Mutating a nanobody against an RsbRD N-terminal domain

The target was the bacterial RsbT co-antagonist protein RsbRD N-terminal domain-containing protein.

Target sequence: MAAKKSASAAIPPKERERFEECVAGIRSFLELWTQFYWAFRHAFLGEPVTSQSEYQFLQMKSEVARRHQFLFEQLGDLYINGGLLTDLLRMIVNLEKVSKTQKDNYHKIEKFWHMVFLNLQDTLISIQFRLDQEDKQ

Starting nanobody, numbered sequentially rather than by an antibody scheme: EVQLVESGGGLVQPGGSLRLSCTASGMITDLNLMGWYRQAPGNQRELAATITFGGSAGYADSVKGRFTISRDKNTVYLQMNSLKPEDTAVYYCHLWLINGYGRSKDYWGQGTQVTVSS

This is the structural model for those sequences.
């Protein structure tokens, strides 16, 4: 069947490599996002916060911010609800403040974390299928 | 240890229907994607459909409108309607799972043959 595809425009060959890197990057970012969750959850559950754990956590938070910015730069409108991640980072200042967070407010943080996770997954599958459309050009 | 068990393949006439199922056994977080890849002889394995734990689904253009993916917890289903000879392939269940340490792993089923032929 030689029918013209009517889906979204094919990705130019040079942009294909860029989107492939974004797919791998989002999978890796979801791993980091999960590690970020466990770090602040352990502090909420009472794990002692030390100068070293704070330093390591703030380095991780900085890396999360950098990967978020990369996705905005590379994907623009294809990055589904990316602004929500920025809002969550403002809510998670450091481990000391998380360790003192009231239970109800902490559960709100967990819900936002999960919403960001799902938005990243939605972004991932959207980009994967754009690459499939290019292959069938 | 996670294992994927597929079923539902077979031989069908063009225009017919098949329903594939895949169950993931073991301890599975809700931080996952499940889906179906397919591989026709001489071709690379391609993603046909995928679904998040939250129920958001994606489809390749070649199957959109004819295939429907759905899930019930750790079981994923692929309803394949209006089947064409070009849908002939081995269909592999796929799970991408992030564990409790924030590390991910891909799991694959053994594959189930779908043959569409008159």
């Amino acid at each position: 069947m030689a029918a013209k595809k009517s889906a979204s425009a094919a990705i130019p060959p040079k942009e294909r490599e860029r989107f492939e890197e974004c797919v791998a990057g989002i999978r890796s970012f979801l791993e980091l996002w999960t590690q970020f969750y466990w770090a602040f959850r352990h502090a909420f559950l009472g794990e002692p916060v030390t100068s070293q754990s704070e330093y390591q956590f703030l380095q991780m938070k900085s890396e999360v911010a950098r990967r978020h910015q990369f996705l905005f730069e590379q994907l623009g409108d294809l990055y589904i609800n990316g602004g929500l991640l920025t809002d969550l980072l403002r809510m998670i200042v450091n481990l000391e403040k998380v360790s003192k967070t009231q239970k109800d407010n902490y559960h709100k943080i967990e819900k936002f974390w999960h919403m960001v996770f799902l938005n990243l997954q939605d972004t991932l599958i959207s980009i994967q299928f754009r690459l499939d459309q290019e292959d069938k050009q | 240890e996670v294992q994927l068990v597929e079923s539902g393949g077979g031989l069908v006439q063009p225009g017919g229907s098949l329903r594939l199922s895949c169950t993931a056994s073991g301890m599975i977080t809700d931080l996952n994607l499940m889906g179906w890849y397919r591989q026709a002889p001489g071709n690379q394995r391609e993603l046909a459909a995928t679904i998040t734990f939250g129920g958001s689904a994606g489809y390749a253009d070649s199957v959109k409108g004819r295939f429907t993916i759905s899930r019930d917890k750790n079981t994923v289903y692929l309803q394949m309607n209006s089947l064409k000879p070009e849908d002939t392939a081995v269909y592999y269940c796929h799970l991408w799972l992030i564990n409790g340490y924030g590390r991910s792993k891909d799991y694959w089923g053994q594959g189930t043959q779908v043959t569409v032929s008159s």

All structures and binding effects here came from computer predictions, not laboratory measurements.

Step 1. We began with p.Gly102Lys in the binder's CDR3, where glycine's backbone hydrogen-bonded to target Gln35. The mutation likely made the nanobody a far looser binder than the parent sequence, our best design so far, and was dropped. Lysine found no lasting contact. Perhaps the loop needed glycine's small size or backbone freedom here.

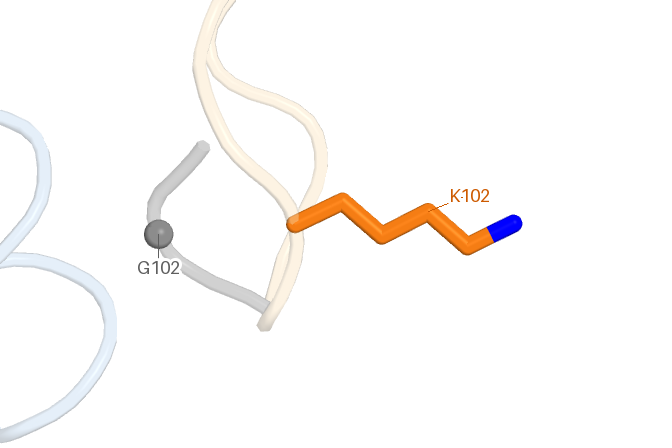
The p.Gly102Lys site, old binder overlaid on the new pose, with the old side chain gray, the new orange, and no target residue (blue elsewhere) near enough to draw. Only one of the repeated predictions is pictured each time, with dashes for its possible hydrogen bonds; the text goes by what most predictions agree on, which may be fewer bonds.

Step 2. Next came p.Asp30Glu, p.Ile98Pro and p.Gly102Ser together. Asp30 had grazed target His114, Ile98 had rested against target Leu30, Thr34 and Phe117, and Gly102 had bonded to Gln35. Once these were in, predicted affinity was far lower. Glu30 and Ser102 held no contacts, Pro98 kept only Phe117, and binder Asn32 lost its backbone bond to target Gln121. Reduced hydrophobic coverage may have contributed, but no single mutation could be blamed.

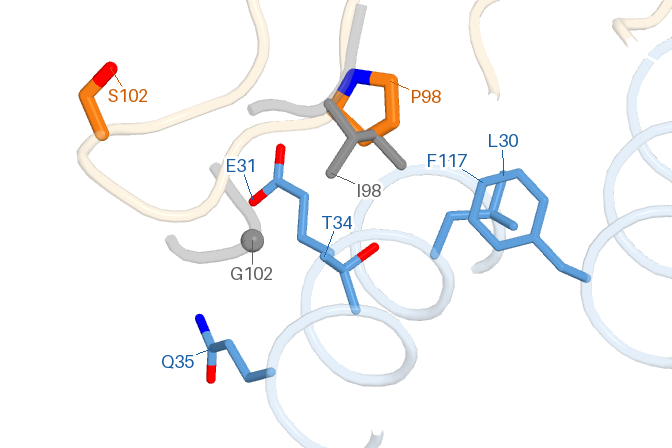
Mutations p.Ile98Pro and p.Gly102Ser with target Leu30, Glu31, Thr34, Gln35 and Phe117.

Step 3. In CDR2, p.Gly58Met replaced a glycine that brushed target Ile125 and Phe129. From what the model said, it likely diminished binding. Methionine did settle against Ile125, Ser126 and Phe129, so extra contact was no guarantee of improvement. Its bulk may have fitted awkwardly.

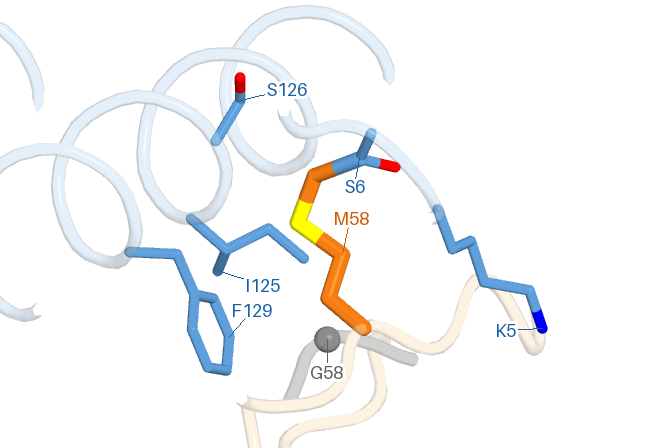
Mutation p.Gly58Met with target Ile125, Ser126 and Phe129.

Step 4. Nearby, p.Thr50Ser removed a methyl group from a residue lying against target Ile125 and Phe129. What it did, basically, was boost predicted binding, and the variant became the parent sequence. Serine kept both neighbours, while binder Leu33 lost touch with target Gln121. The contacts did not explain the gain, though a smaller residue may have eased crowding.

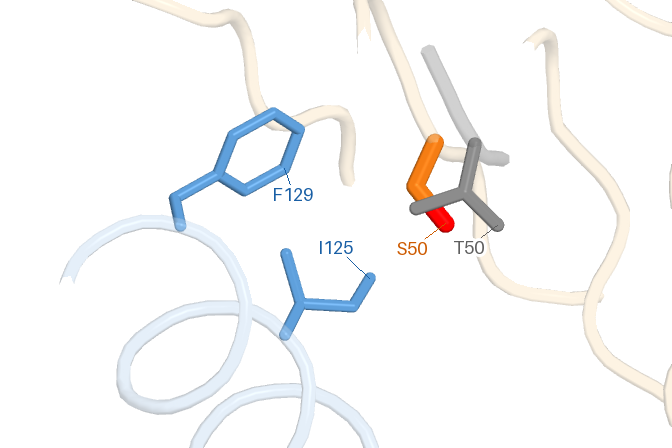
Mutation p.Thr50Ser with target Ile125 and Phe129.

Step 5. We then had p.Leu33Thr, p.Tyr59Val and p.Gly102Lys. Leu33 had leaned on target Ile125, Tyr59 had skimmed Phe129, and Gly102 had bonded to Gln35. The combination likely made a far looser binder, which the model could not place reliably. Lys102 had already been damaging alone, so the other mutations could not be judged.

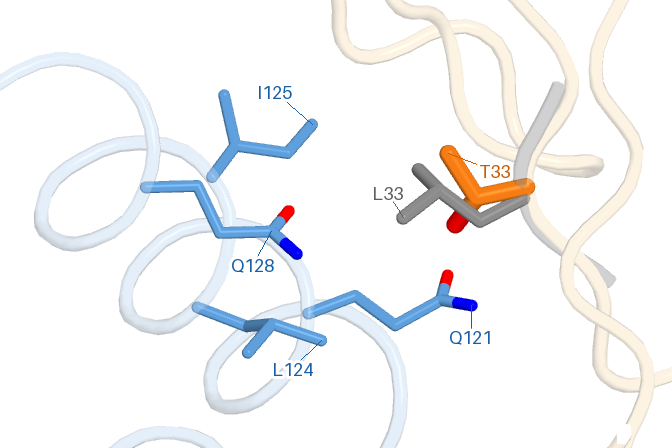
Mutation p.Leu33Thr, overlaid on the earlier pose, with target Gln121, Leu124, Ile125 and Gln128.

Step 6. The mutation p.Ala57Thr changed a CDR2 residue with no persistent target contact. With it in the sequence, predicted affinity was higher, and this became the parent sequence. Threonine stayed clear of the target too, so any benefit was presumably indirect, perhaps because its branched side chain favored the local strand shape.

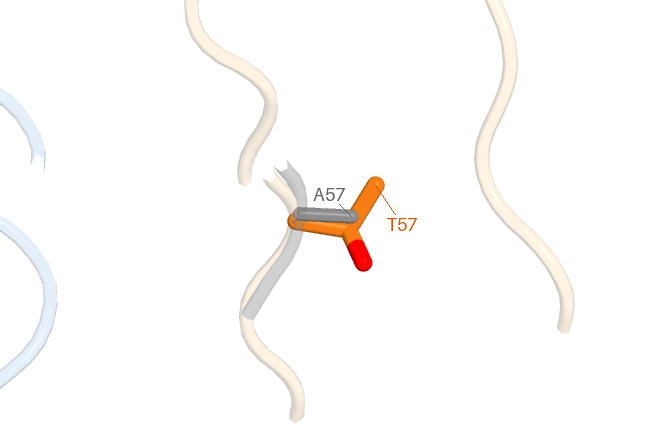
Mutation p.Ala57Thr, with no target residue near enough to draw.

Step 7. Here p.Leu33Ile, p.Gly54Arg and p.Lys105Arg came together. Leu33 had met target Ile125, Gly54 had grazed Leu118, and Lys105 had no regular partner. According to the model, they likely had no net effect on binding, and they were not kept. Ile33 touched target Gln121 and Ile125, while Arg105 remained unengaged. Arg54 lay against target Leu118, hydrogen-bonded to Asn119 and formed a salt bridge with Asp122. Binder Phe53 also reached Leu118, but binder Ala60 left Phe129. Gains and losses may have cancelled.

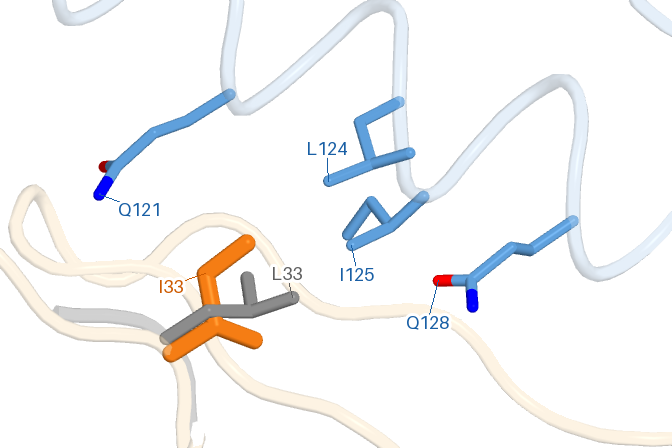
Mutation p.Leu33Ile with target Gln121, Leu124, Ile125 and Gln128.

Step 8. The next set was p.Gly58Ser, p.Tyr59Lys and p.Arg103His. The old contacts were all light: Gly58 with target Ile125 and Phe129, Tyr59 with Phe129, and Arg103 with Glu31 and Gln35. What the set did was sharply reduce predicted binding. No dependable complex emerged, leaving the cause unresolved.

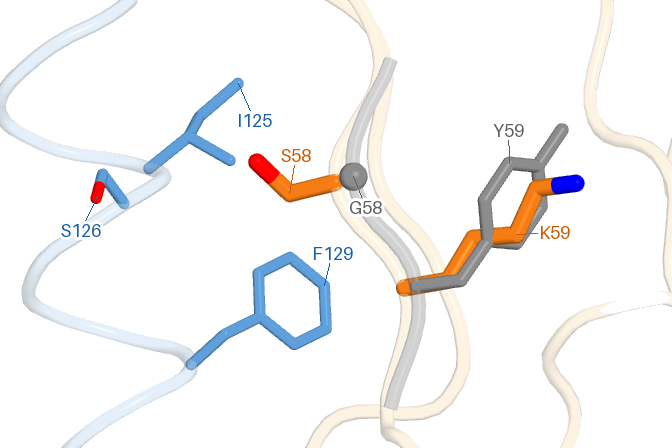
Mutations p.Gly58Ser and p.Tyr59Lys, overlaid on the earlier pose, with target Ile125, Ser126 and Phe129.

Step 9. Back in CDR3, p.Ser104Lys replaced a serine nestled against target Glu31, hydrogen-bonding to it through both backbone and side chain. This likely made the nanobody a far looser binder, and its placement became uncertain. Lysine beside glutamate sounded attractive, but the long chain probably could not reproduce serine's close fit.

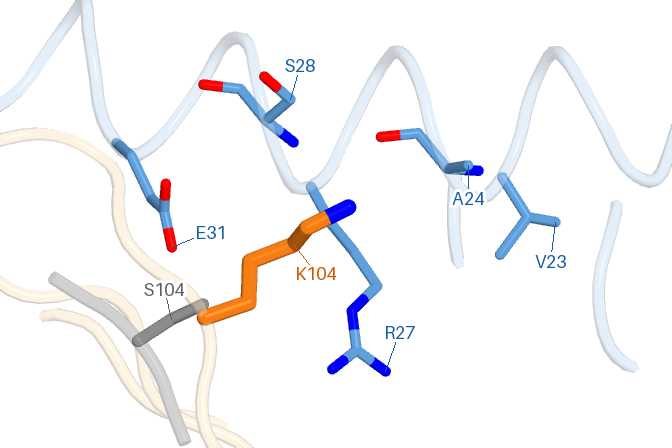
Mutation p.Ser104Lys, overlaid on the earlier pose, with target Arg27, Ser28 and Glu31.

Step 10. Then p.Gly102Lys returned, on the updated parent sequence, where glycine still bonded to target Gln35. Once it was in, predicted affinity was far lower. Lysine again had no lasting partner, suggesting a local constraint that the CDR2 changes had not relieved.

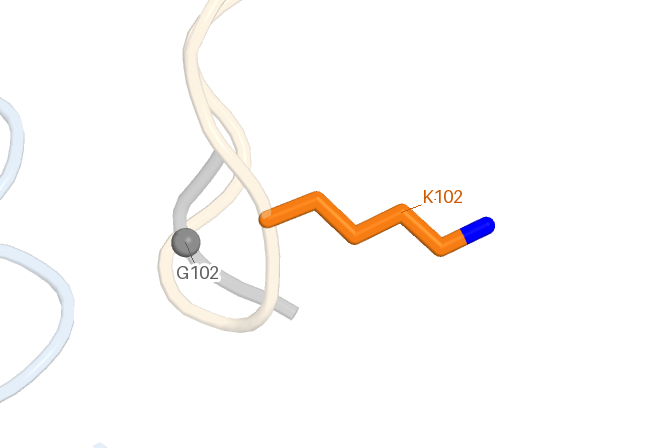
The p.Gly102Lys site, old binder overlaid on the new pose, with no target residue near enough to draw.

Step 11. In CDR1, p.Asn32Asp altered a residue whose backbone hydrogen-bonded to target Gln121. From what the model said, it likely diminished binding. Aspartate only brushed Gln121. Although the lost bond belonged to the backbone, the new charge may have shifted the loop that presented it.

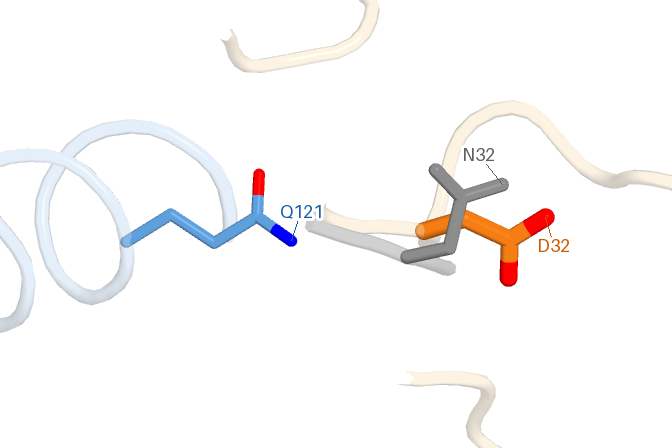
Mutation p.Asn32Asp with target Gln121.

Step 12. With p.Gly100Leu, a side chain was added where the binder's backbone bonded to target Trp38. Basically, this left predicted binding as it was, and the parent sequence stayed. Leucine preserved the bond and lay against Trp38, while binder Ala60 lost target Phe129. Evidently there was room here, but filling it brought no clear reward.

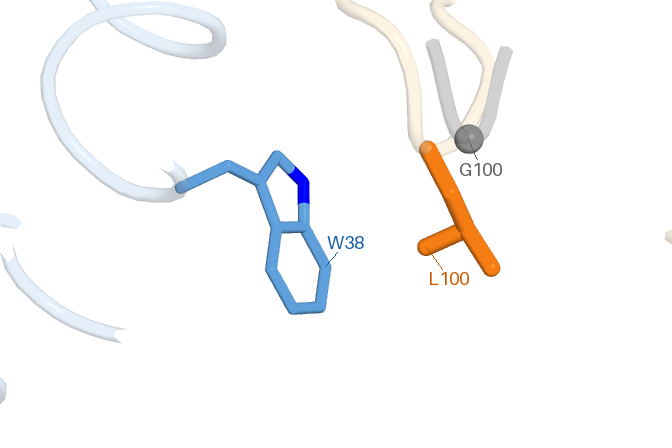
Mutation p.Gly100Leu with target Trp38.

Step 13. Now p.Gly54Arg and p.Lys105Arg reappeared, with p.Asn99Asp. Gly54 had skimmed target Leu118, and neither Asn99 nor Lys105 had held a contact. Together they likely made a tighter binder, which became the parent sequence. Arg54 again engaged target Leu118, Asn119 and Asp122, Asp99 grazed Trp38, and Arg105 remained free. Binder Phe53 gained target Leu118, and binder Leu31 gained His114 and a backbone bond to Gln121 as Asn32 lost its own. Arginine's reach and charge plausibly suited the acidic Asp122, but those contacts had also appeared in step 7. Adding Asp99 or retaining Leu33 could have made the difference.

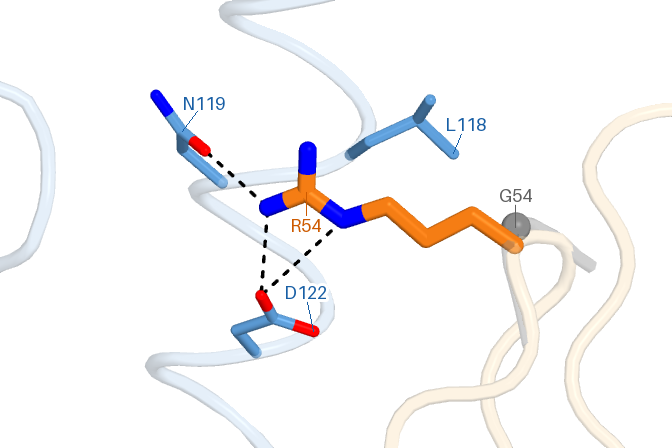
Mutation p.Gly54Arg with target Leu118, Asn119 and Asp122.

Step 14. Next, p.Tyr59His exchanged a ring that only glanced off target Phe129. With it in place, predicted affinity was essentially unchanged, so it was not adopted. Histidine made the same faint contact, suggesting that either ring could serve at this edge.

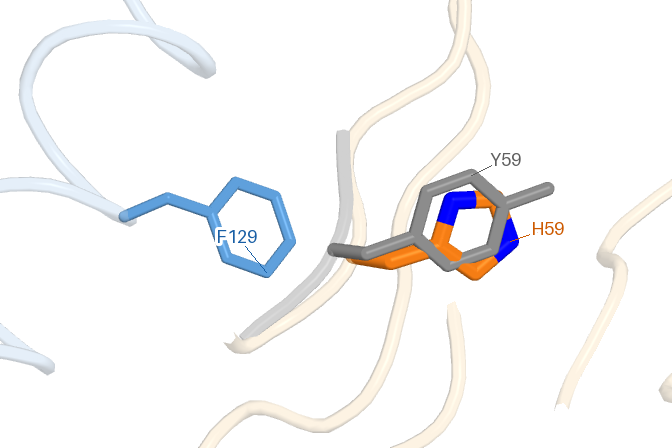
Mutation p.Tyr59His with target Phe129.

Step 15. The mutation p.Leu31Ser shortened a CDR1 residue resting against target Trp113, His114 and Phe117, with its backbone bonded to Gln121. By the model's account, it likely diminished binding. Serine kept Phe117 and Gln121 and hydrogen-bonded to His114, but lost Trp113. Binder Trp96 traded target Phe117 for Gln121, and Arg54 gained a bond to Leu118's backbone. The new polar bonds apparently could not replace leucine's coverage of the aromatic patch.

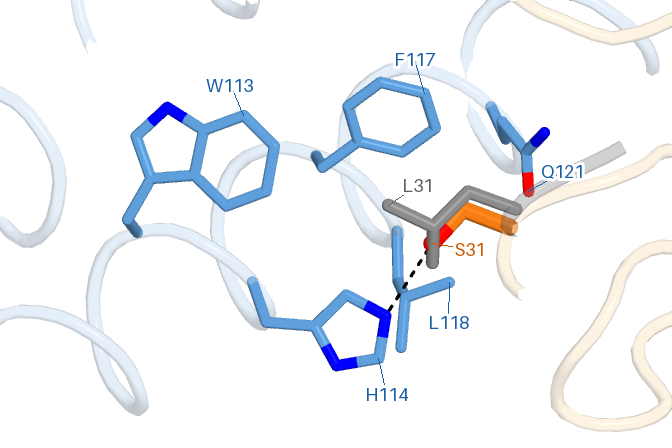
Mutation p.Leu31Ser with target Trp113, His114, Phe117, Leu118 and Gln121.

Step 16. With p.Ser104Tyr, we revisited the serine bonded to target Glu31. What this did was greatly reduce predicted binding. Tyrosine still touched Glu31 and kept the backbone bond, but lost the side-chain bond. It pressed against and hydrogen-bonded to target Arg27, whose salt bridge with binder Asp106 disappeared. As with lysine, excess size was the likely problem.

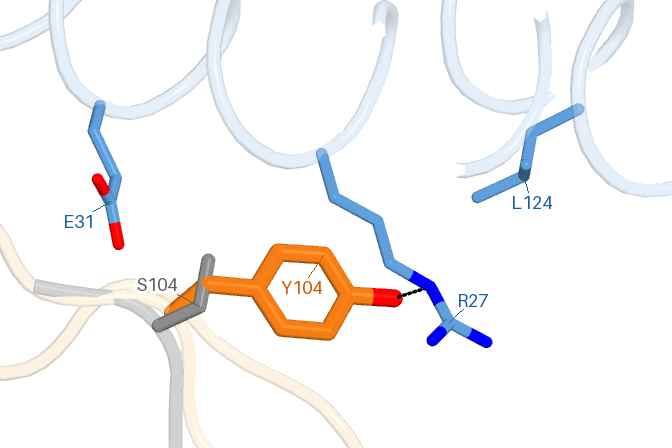
Mutation p.Ser104Tyr with target Arg27, Glu31 and Leu124.

Step 17. Also in CDR3, p.Trp96Phe shrank a ring lying against target Leu30 and Phe117. It likely made the binder neither tighter nor looser, and tryptophan stayed. Phenylalanine touched target Arg27 and Leu30, and binder Ser104 gained a bond to Arg27's backbone. These contacts may have offset losing Phe117.

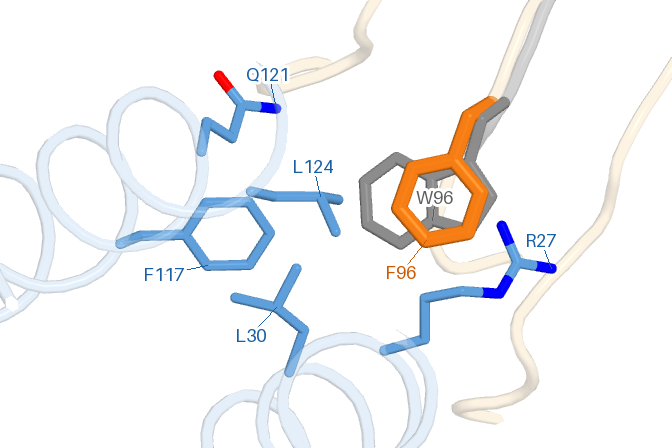
Mutation p.Trp96Phe with target Arg27, Leu30 and Phe117.

Step 18. The mutation p.Gly102Asp replaced a glycine that now lightly touched target Glu31, Gln35 and Trp38. Once it was in, predicted affinity was far lower, with no trustworthy binding position. Since both charges had fared badly here, a need for glycine's compactness or flexibility seemed likelier than a charge preference.

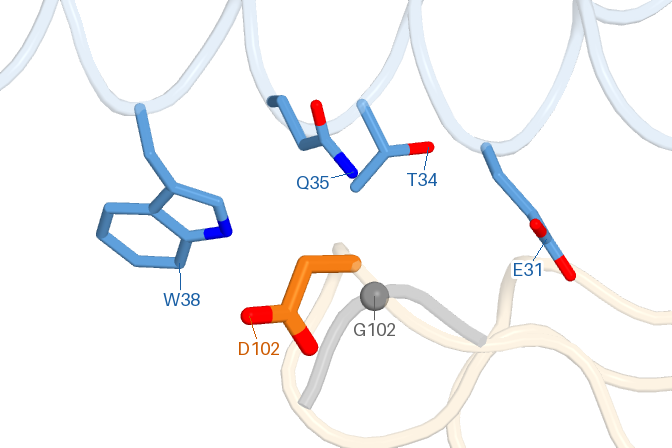
Mutation p.Gly102Asp with target Glu31, Thr34, Gln35 and Trp38.

The best design came from step 13 and carried p.Thr50Ser, p.Gly54Arg, p.Ala57Thr, p.Asn99Asp and p.Lys105Arg. It had a confidently modelled interface and was predicted to bind far better than the starting nanobody.

Final sequence: EVQLVESGGGLVQPGGSLRLSCTASGMITDLNLMGWYRQAPGNQRELAASITFRGSTGYADSVKGRFTISRDKNTVYLQMNSLKPEDTAVYYCHLWLIDGYGRSRDYWGQGTQVTVSS

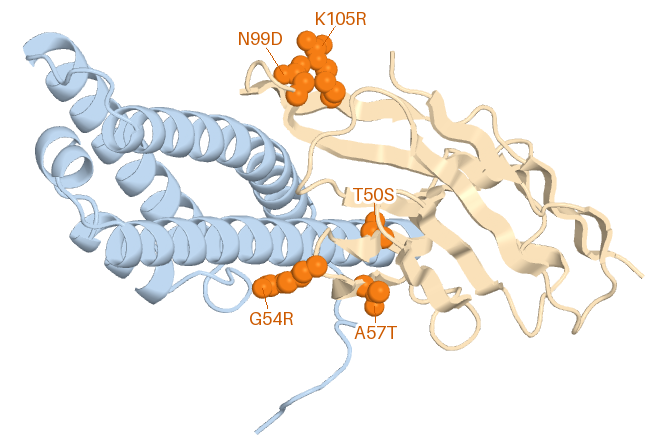
The final complex, with the target pale blue, the binder pale orange and the mutated side chains as orange spheres.

So what did this helical target want? The predictions favored hydrophobic coverage: binder Leu31 on target Trp113, His114 and Phe117, and binder Ile98 and an aromatic residue at 96 around target Leu30. Binder Leu33, Leu47 and a small Ser50 covered target Ile125 and Phe129. The favored design also carried Thr57, away from the target, and Arg54, paired with target Asp122, although arginine's benefit was never isolated.

Polar links completed the modelled interface, joining binder Ser104 to target Glu31, Asp106 to Arg27, Ser56 to Asp122, Asp61 to Gln133 and Glu46 to Lys136. Above all, the predictions favored keeping Gly102 and Ser104 in the binder. They argued against bulk at 58, aspartate at 32 and a small polar residue at 31, even where a mutation added contacts.